# Tuning a nanobody against a SelT/SelW/SelH family protein

The target is a SelT/SelW/SelH family protein from an unclassified Psychrilyobacter, and the sequence here may be just one domain of it. The binding site lies mostly on two helical stretches, Thr21 to Tyr30 and Thr68 to Asp81, with the loop residues Lys31, Asn32 and Ile67 alongside.

Target sequence: MKPVLSIEFCISCGYEKRALTLMETFVRLYKNDVSSFNLIPSSGGAFEIKFEDLLIFSKRSEDRFPITEELLRTLDEKIRDKK

The binder is a 120-residue nanobody, starting from this sequence: EVQLVESGGGLVQAGGSLRLSCAASGFTVSDNMMYWYRQAPGKEREWVAAISSEGDTAYADSVKGRFTISRDNSKNTVYLQMNSLKPEDTAVYYCNVKLRISRGYYEDYWGQGTQVTVSS

Structure prediction before any mutation:
Amino acid sequence: MKPVLSIEFCISCGYEKRALTLMETFVRLYKNDVSSFNLIPSSGGAFEIKFEDLLIFSKRSEDRFPITEELLRTLDEKIRDKK
Amino acid sequence: EVQLVESGGGLVQAGGSLRLSCAASGFTVSDNMMYWYRQAPGKEREWVAAISSEGDTAYADSVKGRFTISRDNSKNTVYLQMNSLKPEDTAVYYCNVKLRISRGYYEDYWGQGTQVTVSS
Repeated sequence: MKPVLSIEFCISCGYEKRALTLMETFVRLYKNDVSSFNLIPSSGGAFEIKFEDLLIFSKRSEDRFPITEELLRTLDEKIRDKK
Repeated sequence: EVQLVESGGGLVQAGGSLRLSCAASGFTVSDNMMYWYRQAPGKEREWVAAISSEGDTAYADSVKGRFTISRDNSKNTVYLQMNSLKPEDTAVYYCNVKLRISRGYYEDYWGQGTQVTVSS
């Protein structure tokens, strides 16, 4: 079964545009490698990226938003490792 | 030996076009995600575009709609078509691949870059 890729984002913080923009990139690049793309409304300043059960980026931990290419490079490895 | 050789850079007027090439050897372009990056003087290297092993593409917001990444698998070559060029596109452009050396172990390879200069 192909993996799930999700973005959990703080809805009250107004992060929906950031989440949608990032998800567009994920869909374009990984549509044949991923079983579902989930946008998960949340709170508390969240902007958390998961590949299956693996947290690959956490705004809570890093106190910053992710840089798109760091996610692409990490996801490329995780996807290739599942194959 | 893994090599990436960029070419096609040059001086061009704003609004003009250039096509960059990245000739690859030592690995198969279509088996890997290929990237274009650029670095302007005094700035950090920034991502420009990517093309997946299946041919799907993505772009940085600053170049979306103006740049197109593509490839020719028979020539093992990746391209960057740059249209509607602006002075802020001035940079050295690099092609990049991350290759799997062994299970769980990856290494980046970079070309030497090709200079693009856009005059106003």

Numbering runs sequentially along each chain, with no antibody scheme. Nothing here has been assayed: the structures and all effects on binding are a model's predictions. Each mutant is built on the running best and compared with it. Mutations are always in the binder.

## The CDR2 rim and the helix around Arg73

What does Asp56Ser mean for binding? Predicted binding is essentially unaltered, so the starting design stays the running best. In CDR2, Asp56 forms a salt bridge with the target's Lys31 and rests against its Arg28 and Leu29. Serine gives up the bridge but keeps the Leu29 contact and hydrogen bonds to the Arg28 backbone, apparently an even trade.

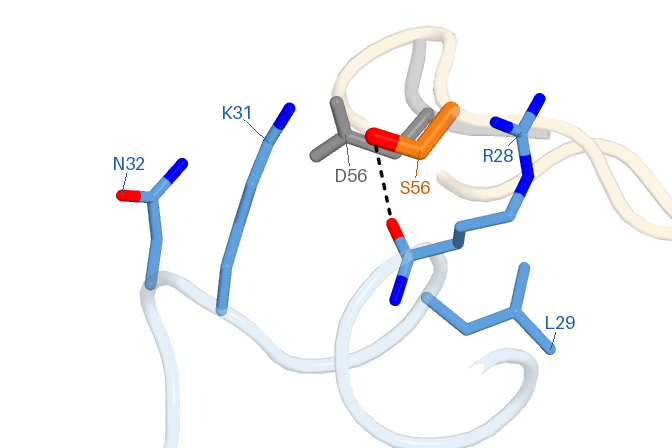
Asp56Ser near the target's Arg28, Leu29 and Lys31, with the old side chain gray, the new one orange and target residues blue. The close-ups each come from a single predicted structure, whose polar contacts are dashed; the text counts only contacts that most of the models share.

Does Tyr106Lys help or harm? It harms predicted binding badly. This CDR3 tyrosine lies across the target's Glu77, Arg80 and Asp81, hydrogen bonding to Asp81. Lysine might seem a natural partner for those acids, yet the model cannot place the mutant reliably. The ring's broad surface probably matters more than a complementary charge.

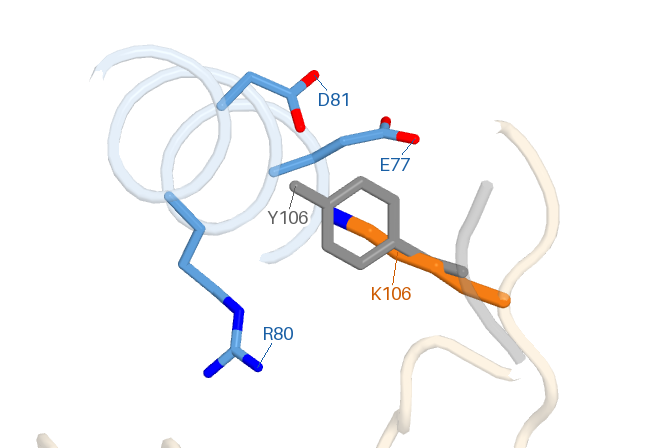
Tyr106Lys with the target's Glu77, Arg80 and Asp81.

Does combining Tyr35Thr with Leu99Asn cost anything? Yes, the model expects some binding to be lost. Tyr35 in CDR1 leans on the target's Arg73, while Leu99 in CDR3 only grazes its Arg80. Neither replacement keeps a lasting contact. Threonine is probably too short to stand in for the ring, though either mutation could be responsible.

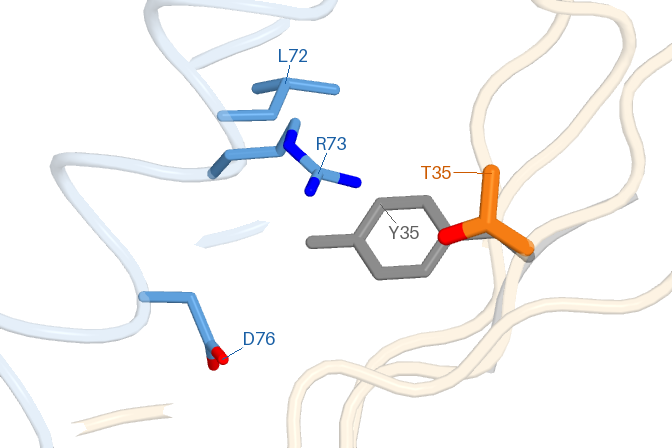
Tyr35Thr with the target's Leu72, Arg73 and Asp76.

Would Ala50Gln with Lys98Ala be a step backward? Yes, predicted binding worsens sharply, and no dependable complex emerges. Ala50 in CDR2 has no regular target partner here, whereas Lys98 in CDR3 lies along the target's Arg73 and Glu77 and forms a salt bridge with the latter. Alanine would strip away that reach, and glutamine may crowd the interface, but the effects cannot be separated.

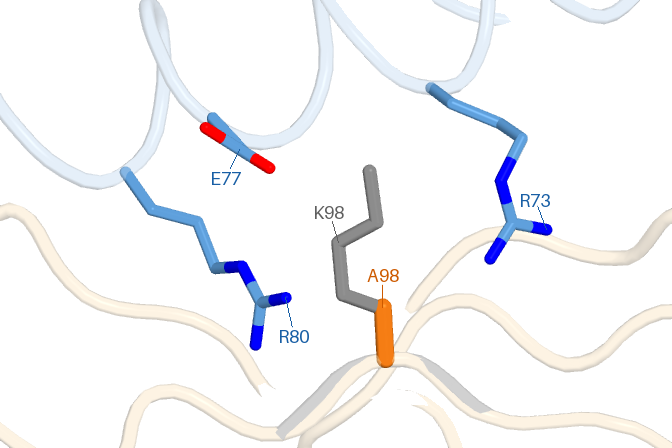
Lys98Ala laid onto the earlier design's pose, with the target's Arg73, Glu77 and Arg80.

What does Tyr35Arg do to the interaction? It loosens it greatly in the model, leaving no trustworthy arrangement of the two proteins. The mutation swaps an aromatic ring resting on the target's Arg73 for another positive charge. Repulsion is plausible, and together with the threonine mutant this suggests that the ring itself is useful.

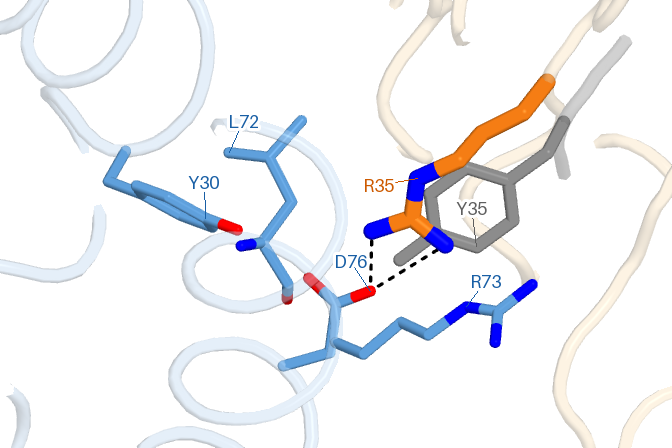
Tyr35Arg with the target's Tyr30, Leu72, Arg73 and Asp76.

Is the Asn96Lys mutant worse at binding than the running best? Yes, it is predicted to be far worse, and its docking is uncertain. Asn96 in CDR3 hydrogen bonds to the target's Arg73. Lysine cannot accept a hydrogen bond from arginine and brings extra length and a like charge, any of which could explain the drop.

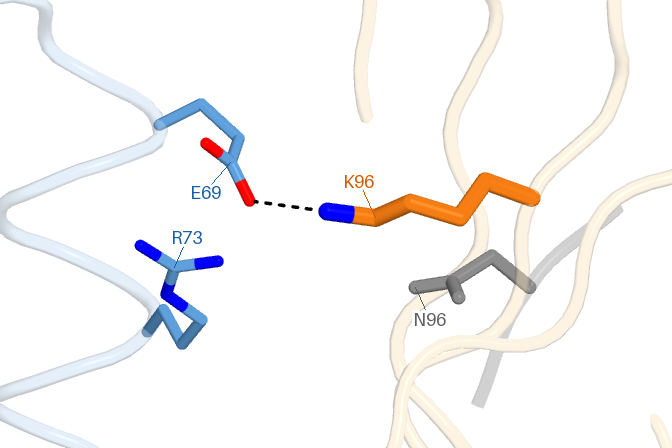
Asn96Lys with the target's Glu69 and Arg73.

## The loops around the edges of the site

How does Arg100Asn affect binding? Predicted binding is greatly reduced, with no convincing bound position. Arg100 in CDR3 only brushes the target's Arg80 and Asp81, so its contacts do little to explain so large a loss. It may support the loop's shape or supply a useful charge near Asp81.

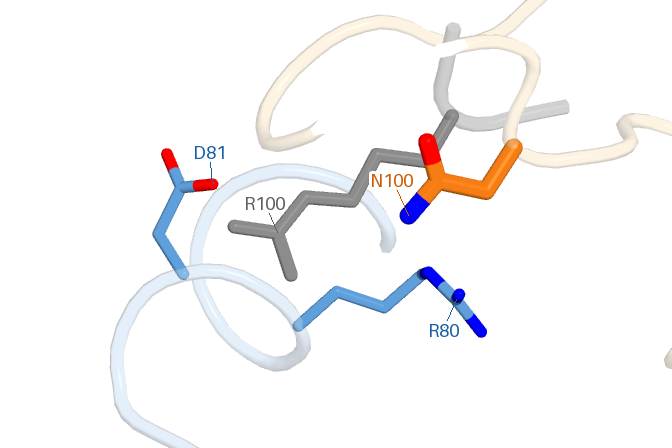
Arg100Asn with the target's Arg80 and Asp81.

Does Glu54Leu together with Gly104Gln help or harm? The pair does heavy harm in the model, which cannot settle on a complex. Glu54 in CDR2 hydrogen bonds to the target's Asn32, although it sits near the like-charged target Asp33. Gly104 in CDR3 just skims the target's Asp81. Leucine cannot make that hydrogen bond, and replacing glycine may restrict the loop, so both are suspects.

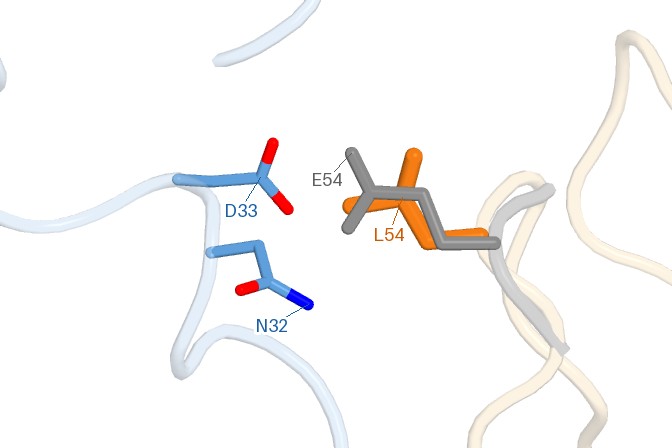
Glu54Leu laid onto the earlier design's pose, with the target's Asn32 and Asp33.

Is there a cost to Met33Asp with Glu54Ser? Yes, a large predicted loss, and again the binding mode is unresolved. Met33 in CDR1 nestles against the target's Tyr30, a contact that a short, charged aspartate would likely fill poorly. Serine at 54 may also fall short of the target's Asn32. The blame cannot be divided.

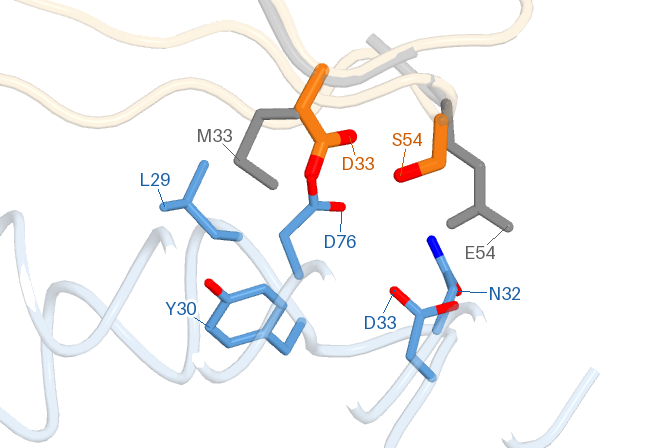
Met33Asp and Glu54Ser laid onto the earlier design's pose, with the target's Leu29, Tyr30, Asn32, Asp33 and Asp76.

Would Glu107Arg set the binder back? No, it is a predicted step forward and becomes the running best. Neither side chain at this CDR3 position holds a contact with the target, so the effect seems indirect. The binder's Met33 and Ala50 now meet the target's Leu29, and its Tyr35 meets the target's Leu72. Meanwhile, the binder's Asn32 loses its hydrogen bond to the target's Arg80, as Tyr37 and Asn96 do to Arg73. Better hydrophobic seating may outweigh those losses, but the contacts do not show why it happens.

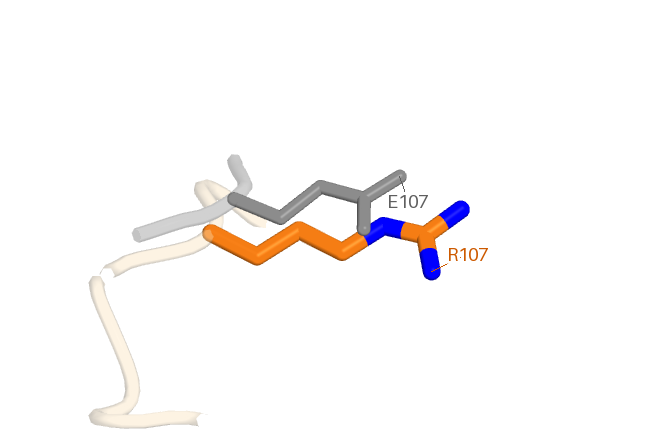
Glu107Arg, with no target residue close enough to be drawn.

## CDR1 and CDR2 across the two helices

What do Met33Arg and Asp56Asn do to the interaction? Together they are predicted to loosen it, so neither is kept. Arg33 forms salt bridges with the target's Asp33 and Asp76 and still meets Tyr30, but lacks methionine's contact with Leu29. Asn56 trades the bridge to the target's Lys31 for contacts with Leu29 and Lys31 and a hydrogen bond to the target's Asn32. New salt bridges evidently do not guarantee a better design.

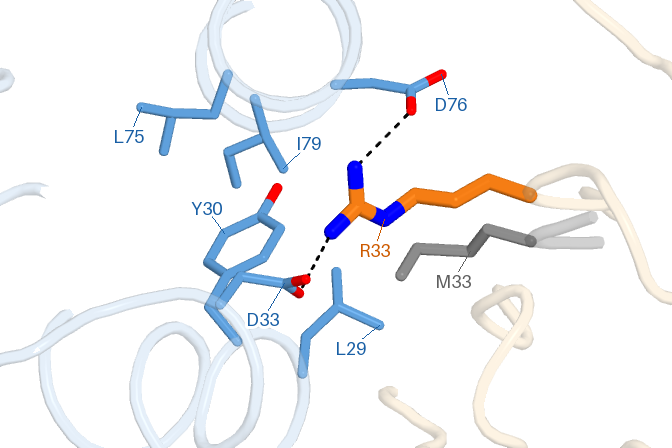
Met33Arg with nearby target residues, including Leu29, Tyr30, Asp33 and Asp76.

Does Met33Ile bind worse than the running best? Yes, the prediction is worse. Isoleucine touches the target's Asp76 in place of Leu29 and Tyr30. New hydrogen bonds from the binder's Asn32 and Tyr35 to the target's Arg80 and Asp76, respectively, do not make up the difference. With aspartate and arginine also in weaker mutants, the position appears to prefer methionine's flexible, unbranched, nonpolar chain.

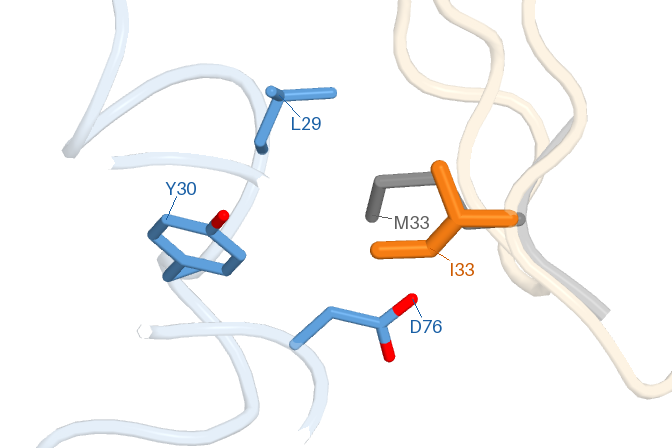
Met33Ile with the target's Leu29, Tyr30 and Asp76.

What is the consequence of Asn32Trp? Computed binding is about unchanged, and the running best stands. In CDR1, asparagine hardly reaches the target's Arg80, while tryptophan lies against it. The binder also gains hydrogen bonds from the Asp31 backbone to Arg80 and from Tyr37 to the target's Glu69. However, Tyr35 shifts from the target's Leu72 to Arg73, and Met33 and Ala50 leave its Leu29. Gains and losses seem to cancel.

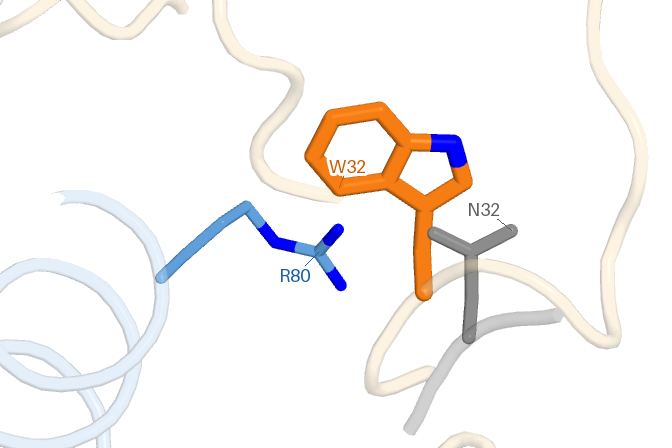
Asn32Trp with the target's Arg80.

Does Glu54Gln paired with Ala58Trp help or harm? It harms predicted binding severely, and no credible complex is found. Ala58 in CDR2 sits snugly against the target's Arg28 and Leu29, where tryptophan may simply not fit. Glutamine could in principle keep Glu54's hydrogen bond to the target's Asn32, but neither mutation is tested alone.

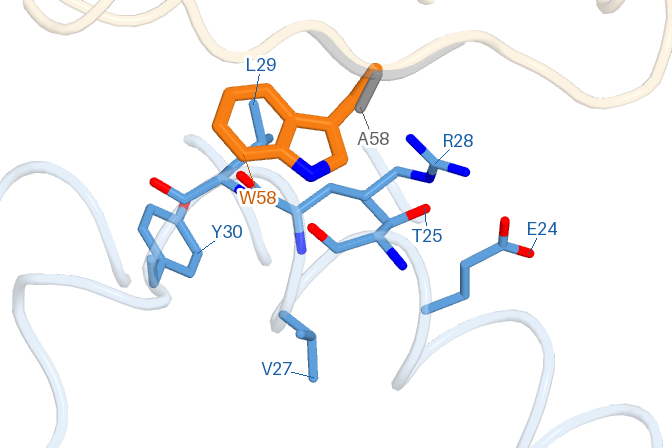
Ala58Trp laid onto the earlier design's pose, with target residues including Thr25, Arg28 and Leu29.

## Around Glu77, Arg80 and Asp81

Does Lys98Tyr cost any binding? No, it is predicted to gain binding and joins Glu107Arg in the running best. Lysine bridges to the target's Glu77 but puts positive charge beside its Arg73. Tyrosine lies against both, hydrogen bonds to Glu77 and retains the backbone hydrogen bond to the target's Arg80. The binder's Tyr37 and Asn96 regain their bonds to Arg73, and Ala58 reaches the target's Thr25, though Arg100 loses a bond to the Arg80 backbone. The likely advantage is removing repulsion while still filling the space, which alanine could not do.

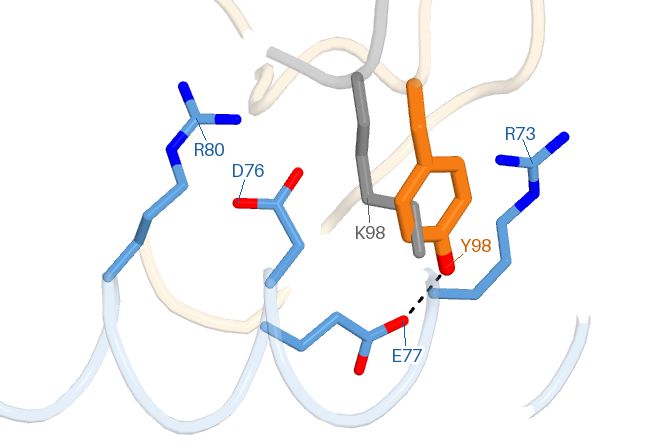
Lys98Tyr with the target's Arg73, Asp76, Glu77 and Arg80.

Is Tyr106Asn a step backward? Yes, modelled binding worsens greatly. Asparagine hydrogen bonds to the target's Glu77 but no longer covers Arg80 or Asp81, and the binder's Tyr98 loses its own hold on Glu77. A new salt bridge from the binder's Arg103 to Asp81 does not rescue it. As with lysine, the missing ring looks like the problem.

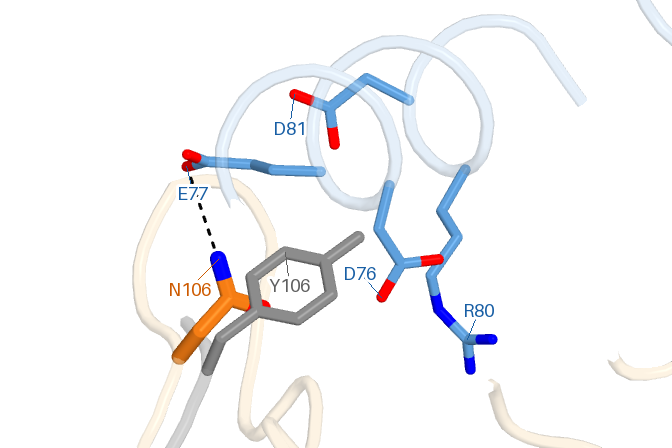
Tyr106Asn with the target's Asp76, Glu77, Arg80 and Asp81.

What does Asn32Gly do to the interaction? It is predicted to loosen it greatly. Only a faint contact with the target's Arg80 disappears, too little to explain the result. Since tryptophan is tolerated here, glycine may leave CDR1 too flexible.

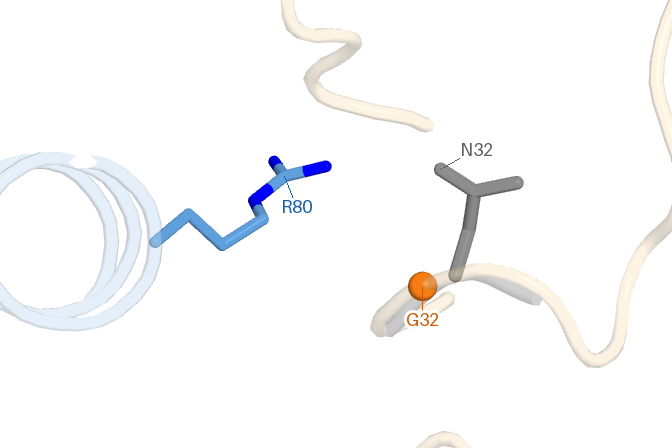
Asn32Gly with the target's Arg80.

## CDR2 beside Leu29

Is the mutant with Ala50Ile and Ser52Gly worse than the running best? Yes, far worse by prediction. Isoleucine keeps alanine's contact with the target's Leu29 and adds Leu72, while glycine loses serine's slight touch on Leu29. But the binder's Met33 comes off Leu29, and Tyr35 and Trp47 come off Leu72. Bulk at 50 may displace these neighbors, which would also fit the earlier glutamine mutant, although glycine could contribute.

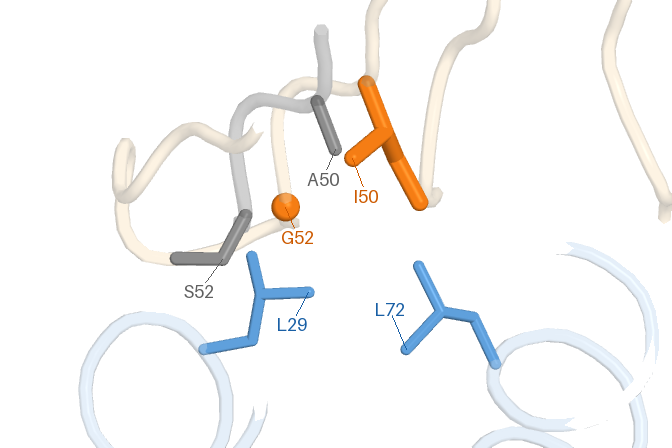
Ala50Ile and Ser52Gly with the target's Leu29 and Leu72.

What do Asn32Trp and Ser52Asn together mean for binding? Predicted binding is enhanced, and both enter the running best. Tryptophan again lies against the target's Arg80, and Asn52 hydrogen bonds to the backbone of its Leu29, which serine only grazed. The binder's Asp31 and Arg100 also engage Arg80, and Tyr35 bonds to the target's Asp76, while Arg103 and Gly104 let go of its Asp81. This time the leucine contacts survive, perhaps steadied by Asn52. The earlier Asn32Trp mutant lacked Tyr98, however, so neither mutation can claim the credit alone.

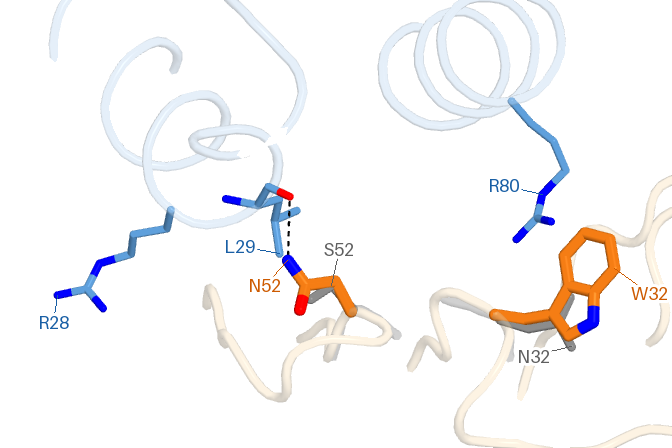
Ser52Asn and Asn32Trp with the target's Arg28, Leu29 and Arg80.

## What this target wants

The best design overall carries Asn32Trp, Ser52Asn, Lys98Tyr and Glu107Arg. It is predicted to bind far better than the start, and the model is confident in its interface.

Final sequence: EVQLVESGGGLVQAGGSLRLSCAASGFTVSDWMMYWYRQAPGKEREWVAAINSEGDTAYADSVKGRFTISRDNSKNTVYLQMNSLKPEDTAVYYCNVYLRISRGYYRDYWGQGTQVTVSS

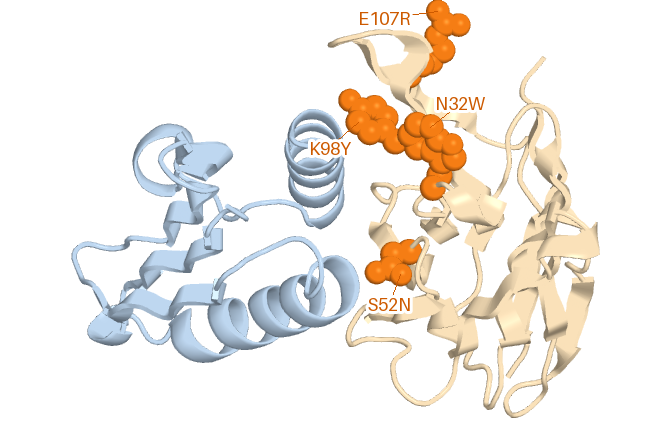
The whole final complex, with the target pale blue, the binder pale orange and the side chains that differ from the start as orange spheres.

The predictions favor aromatic side chains along the target's charged helix: Tyr98 over Arg73 and Glu77, Tyr106 over Glu77 and Asp81, and Tyr35 by Leu72 and Asp76. The target's Arg73 is best served by neutral or acidic partners, here Tyr37, Asn96 and Asp108. The binder's Arg100 is worth keeping near Asp81, and Arg107 appears to help indirectly.

Around the target's Leu29, Tyr30 and Leu72, the model prefers a close nonpolar fit from Met33, Trp47 and probably small residues at 50 and 58. Asn52 at the Leu29 backbone and Trp32 on Arg80 are favored as a pair. At the rim, binder position 56 accepts aspartate or serine, while Glu54 is only ever changed alongside other residues, so its role stays open.

The predictions argue against positive charge beside the target's Arg73, losing the rings at binder positions 35 and 106, replacing Met33, putting glycine at 32 and, more tentatively, adding bulk at 50 or 58.